# Side-chain swaps in a nanobody against the eIF4G1 MI domain

The starting design is a 123-residue nanobody modelled against the MI domain of rabbit eukaryotic translation initiation factor 4 gamma 1.

Target: ELEKKSKAIIEEYLHLNDMKEAVQCVQELASPSLLFIFVRHGIESTLERSAIARERMGQLLHQLLCAGHLSTAQYYQGLYEILELAEDMEIDIPHVWLYLAELVTPIMQEGGVPMGELFREIT

Starting design: EVQLVESGGGLVQPGGSLTLSCAASGFTRRPLVIAWYRQAPGKKRELVAYILLGVVTGYMDSVKGRFTISRDNAKNSVYLQMNSLRAEDTAVYYCAKRRPLSFKLGEEGFGYWGQGTLVTVSS

Numbering runs sequentially along each chain. CDR1 rests on the target's helical Tyr76 and Tyr80, CDR2 reaches its Trp97 and Ala101, and CDR3 spans from its Thr72 to the loop around its Phe119. All structures are computed, and effects on binding are predicted from them, not measured. Each step alters the working design, the best nanobody so far.

## Arg30→Val and Pro31→Ile

In CDR1, Arg30 lies against target Trp97 and hydrogen-bonds through its backbone to target Tyr80, which Pro31 grazes. Predicted engagement intensifies slightly, and both swaps are kept. Val30 retains those contacts and adds target Leu83, while Ile31 finds no lasting partner. Valine may suit this hydrophobic patch, though neither swap is isolated.

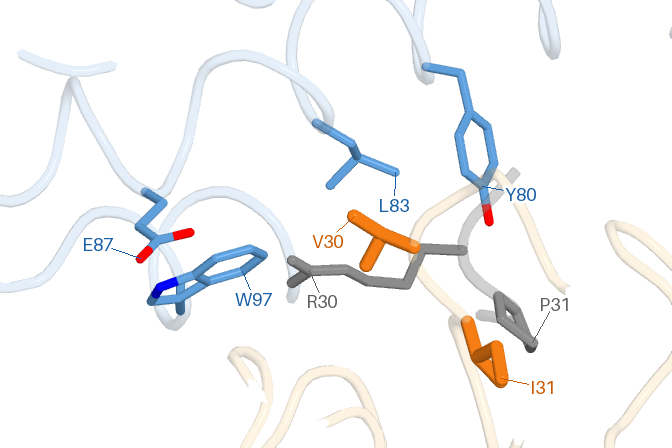
Arg30→Val and Pro31→Ile near target Tyr80, Leu83 and Trp97, with old side chains gray, new ones orange and target residues blue. In every panel, a dashed line is a polar contact in that particular model; the text goes by what most predictions agree on, which may be fewer bonds.

## Leu53→Tyr and Gly106→Arg

CDR2's Leu53 nestles against target Trp97, Leu100 and Ala101, and CDR3's Gly106 pairs backbones with target Leu118. The computed verdict is strongly destabilizing, so both swaps are dropped. No reliable pose emerges; either larger side chain might crowd the interface.

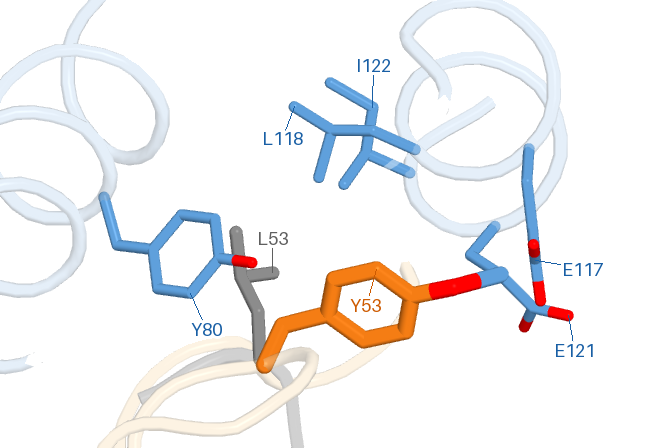
Leu53→Tyr with target Tyr80, Leu118 and Glu121, the old binder overlaid on the new pose.

## Leu101→Glu

CDR3's Leu101 touches target Thr72 and Tyr75. The predicted binding outlook is positive, and the swap stays. Glu101 only brushes target Tyr76, but the nanobody shifts, bringing its Phe103 onto target Thr72 and Tyr76. Glutamate's preference for water may free that surface for the ring.

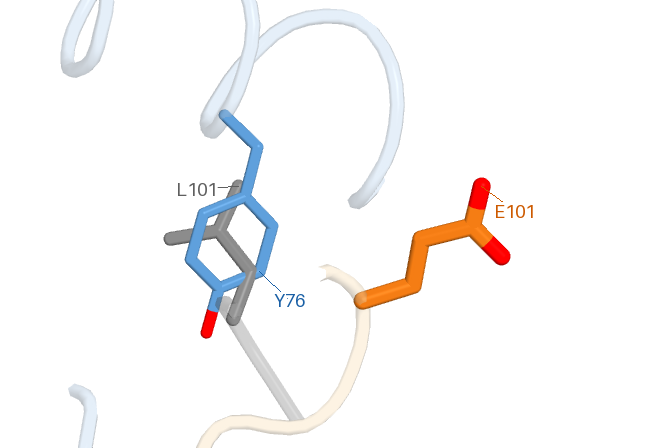
Leu101→Glu beside target Tyr76, the old binder overlaid on the new pose.

## Arg29→Tyr and Leu52→Ile

CDR1's Arg29 leans on target Tyr80 and forms a salt bridge with target Glu84; CDR2's Leu52 meets target Ala101. Modelled binding is severely impaired, and neither swap is kept. Without a dependable pose, contacts cannot explain this, although tyrosine lacks the charge for that bridge.

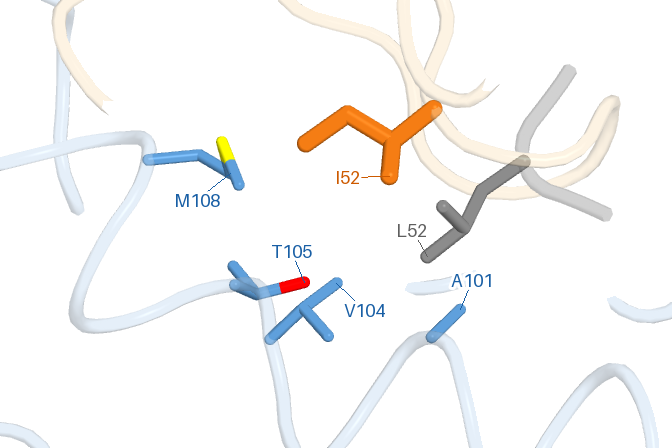
Leu52→Ile with target Ala101, Val104, Thr105 and Met108.

## Tyr50→Met and Val55→Met

In CDR2, Tyr50 contacts target Phe119 and Val55 contacts target Trp97. With these swaps, the complex is expected to be far less stable, so the working design stands. The pose is uncertain, leaving the cause open; flexible methionines may replace stiffer side chains poorly.

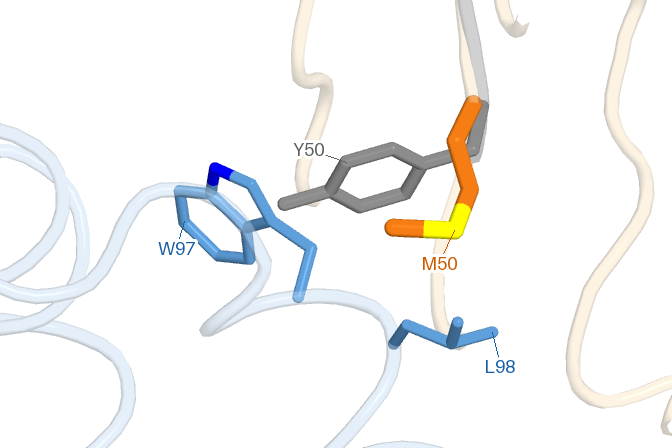
Tyr50→Met with target Trp97 and Leu98, the old binder overlaid on the new pose.

## Arg29→Val and Lys104→Asp

Arg29 holds target Tyr80 and Glu84, while CDR3's Lys104 has no regular partner. Predicted engagement probably wanes, and the pair is set aside. Val29 loses both contacts, Asp104 skims target Gln109 through Gly111, and binder Leu53 leaves target Leu83 and Trp97. The missing salt bridge could matter, as could placing an acid near target Glu110.

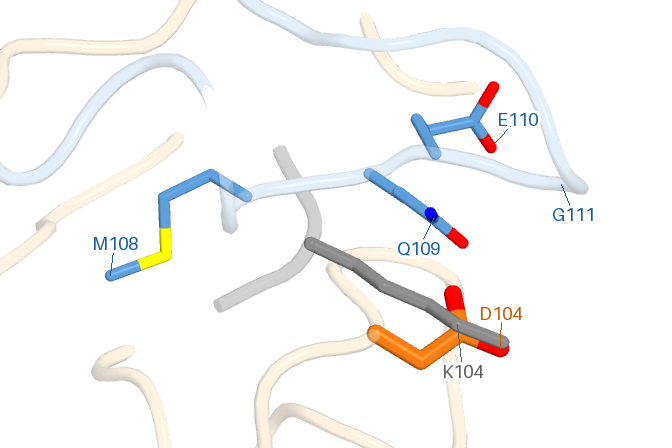
Lys104→Asp near target Gln109, Glu110 and Gly111.

## Leu52→Ile and Arg98→Gln

Leu52 sits on target Ala101, and CDR3's Arg98 on target Met108. The computed verdict is neutral, and neither swap is adopted. In a shifted pose, Ile52 adds target Thr105 and Met108, while Gln98 keeps the arginine's contact. Isoleucine's apparent tolerance here suggests that Tyr29 is the trouble in its earlier pairing.

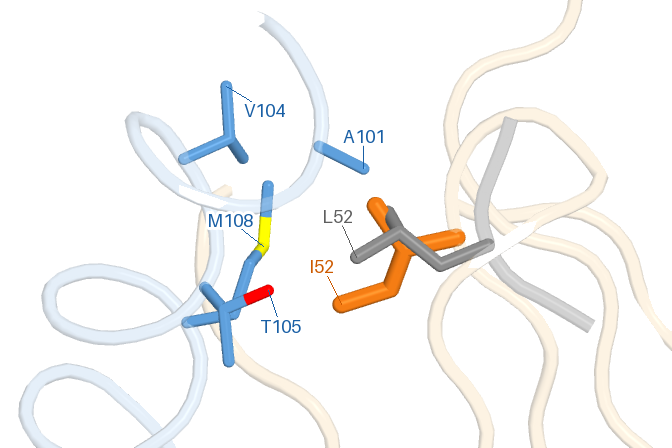
Leu52→Ile beside target Ala101, Thr105 and Met108.

## Phe103→Leu

Phe103 lies among target Thr72, Tyr76, Ile107 and Met108. The predicted binding outlook is neutral, so the working design is unchanged. The pose adjusts, and Leu103 trades target Met108 for Leu65. This hydrophobic site apparently needs no aromatic ring.

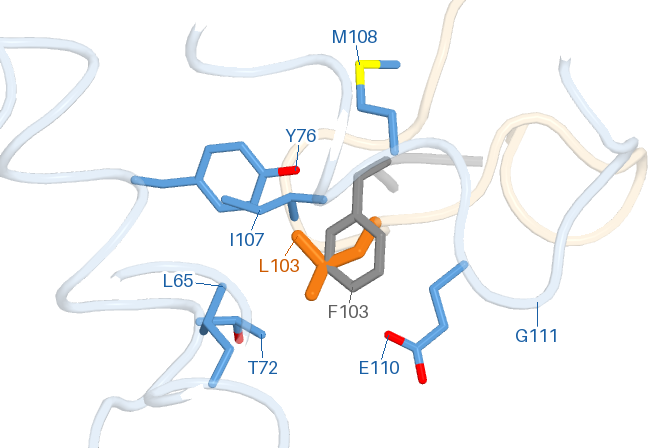
Phe103→Leu among target Leu65, Thr72, Tyr76 and Ile107.

## Arg98→Leu and Phe103→Leu

Arg98 and Phe103 both touch target Met108, with the ring also filling the site just described. Binding-wise, the variant is predicted to improve, and it becomes the working design. Leu98 lightly meets target Tyr76 and Met108. Leu103 contacts target Leu65, Thr72, Tyr75, Tyr76 and Ile107 and pairs backbones with target Gln109.

Because Phe103→Leu alone is neutral, the gain points to Leu98, at least in this combination. Nonpolar character may matter beyond removing the charge, since the Gln98 variant brings no benefit.

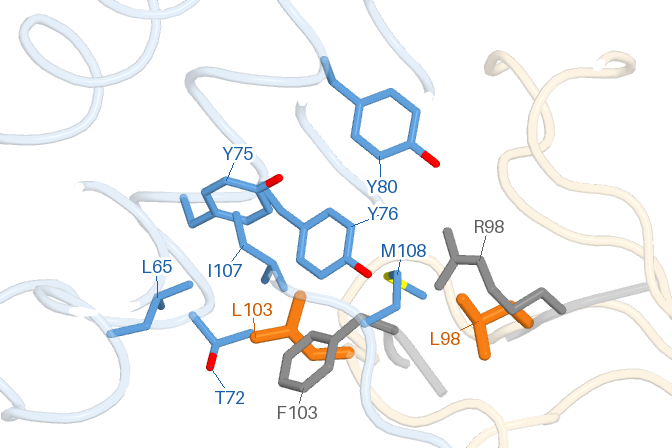
Arg98→Leu and Phe103→Leu with target Tyr75, Tyr76, Ile107 and Met108.

## Leu32→Val and Tyr59→Leu

CDR1's Leu32 presses on target Tyr76 and Met108; CDR2's Tyr59 has no consistent contact. With both swaps, the complex is expected to be more stable, and they carry forward. Both new residues touch the target only faintly, but binder Tyr50 gains a hydrogen bond to target Met115's backbone, and binder Leu52 reaches target Val104 and Met115. Smaller side chains may let CDR2 settle closer, though their contributions cannot be separated.

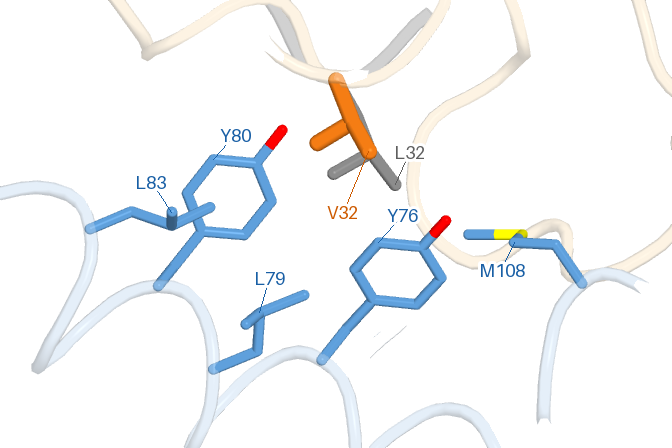
Leu32→Val near target Tyr76, Tyr80, Leu83 and Met108.

## Val30→Arg and Ile34→Met

Val30 touches target Tyr80, Leu83 and Trp97, while CDR1's Ile34 has no stable target partner. Predicted engagement wanes, and both swaps are discarded. Met34 also lacks a partner. Arg30 forms a salt bridge with target Glu87 but loses its backbone bond to target Tyr80, and binder Arg29 loses its own bridge. The new ion pair may come at the cost of CDR1's seating.

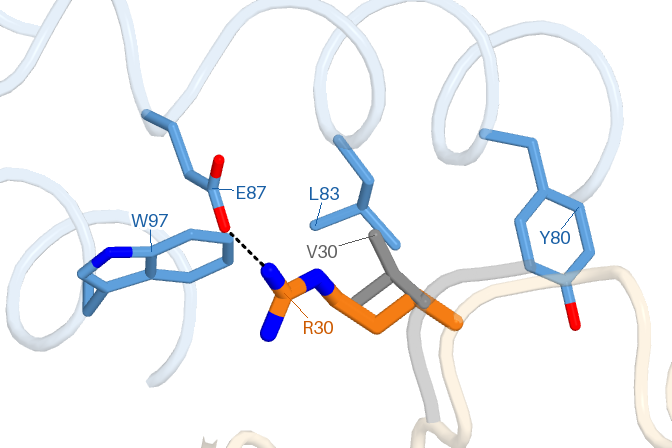
Val30→Arg with target Tyr80, Leu83, Glu87 and Trp97.

## Arg29→Tyr and Leu59→Tyr

Arg29 engages target Tyr80 and Glu84, and Leu59 grazes target Phe119 and Glu121. The computed verdict is heavily destabilizing, so neither swap stays. Tyr29 merely brushes target Tyr80, and Tyr59 target Phe119. The salt bridge and binder Val30's backbone bond disappear. Every variant lacking Arg29 appears to fare worse, which implicates it, although it is never swapped alone.

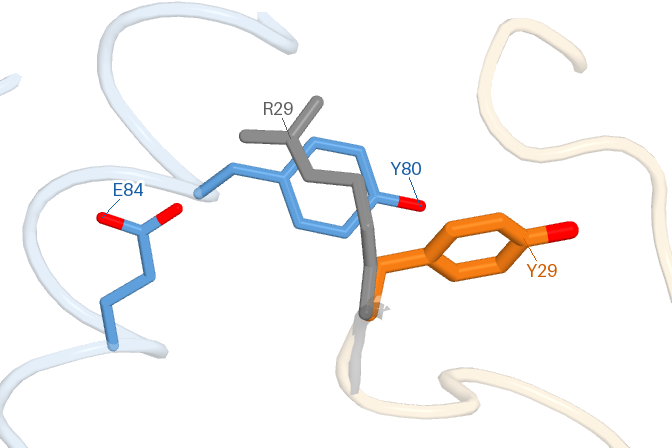
Arg29→Tyr beside target Tyr80 and Glu84.

## Thr57→His and Ser102→Tyr

CDR2's Thr57 hydrogen-bonds to target Glu121's backbone through both main chain and side chain; CDR3's Ser102 makes a backbone bond to target Tyr76. Modelled binding is greatly impaired, and the pair is dropped. The pose moves and these bonds vanish, leaving His57 on target Phe119 and Tyr102 skimming target Tyr76 and Met108. Rings may be too bulky where the backbone approaches so closely.

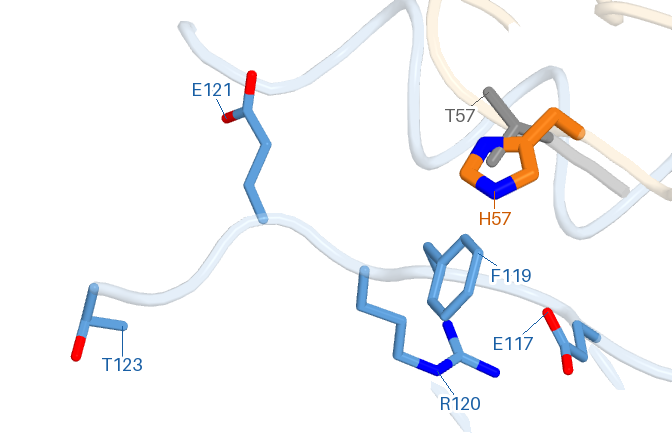
Thr57→His near target Phe119 and Glu121.

## Val55→Ser and Leu105→Trp

Val55 touches target Trp97 and pairs backbones with target Thr123; CDR3's Leu105 rests on target Met108 and Met115. With these swaps, the complex is expected to be less stable, and the working design stands. Ser55 bonds to target Trp97's backbone but loses the Thr123 pairing, while Trp105 spreads further, onto residues including target Val113 and Leu118. The broader contact may not repay the disturbance to CDR2.

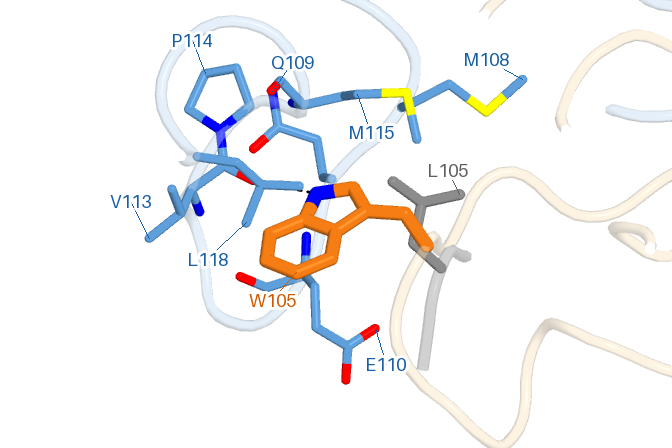
Leu105→Trp with target Met108, Val113, Met115 and Leu118.

## The resulting design

The best design carries Arg30→Val, Pro31→Ile, Leu32→Val, Tyr59→Leu, Arg98→Leu, Leu101→Glu and Phe103→Leu. Its predicted binding is far better than the start's, with moderate confidence in the interface.

Final design: EVQLVESGGGLVQPGGSLTLSCAASGFTRVIVVIAWYRQAPGKKRELVAYILLGVVTGLMDSVKGRFTISRDNAKNSVYLQMNSLRAEDTAVYYCAKLRPESLKLGEEGFGYWGQGTLVTVSS

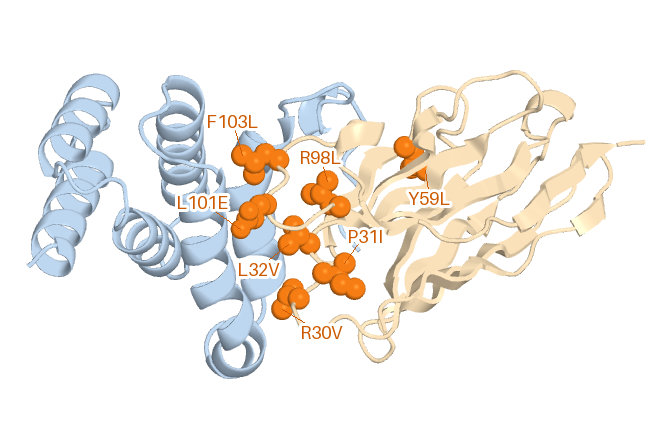
The final complex, target pale blue and binder pale orange, with changed side chains as orange spheres.

The predictions favor a binder that meets the target's helices with modest hydrophobic side chains: Val30 and Leu53 at target Leu83 and Trp97, Leu98 and Leu105 at target Met108, and Leu103 by target Tyr76. They favor charge in particular places, with Arg29 opposite target Glu84 and glutamate over leucine at binder position 101. They also favor preserving the backbone hydrogen bonds of binder Val30, Val55, Thr57 and Ser102.

The changes to avoid, judging from paired swaps, are removing Arg29, putting methionines at binder positions 50 and 55, and adding bulk at 53, 57, 102, 105 or 106. Extra contacts alone do not ensure better predicted binding.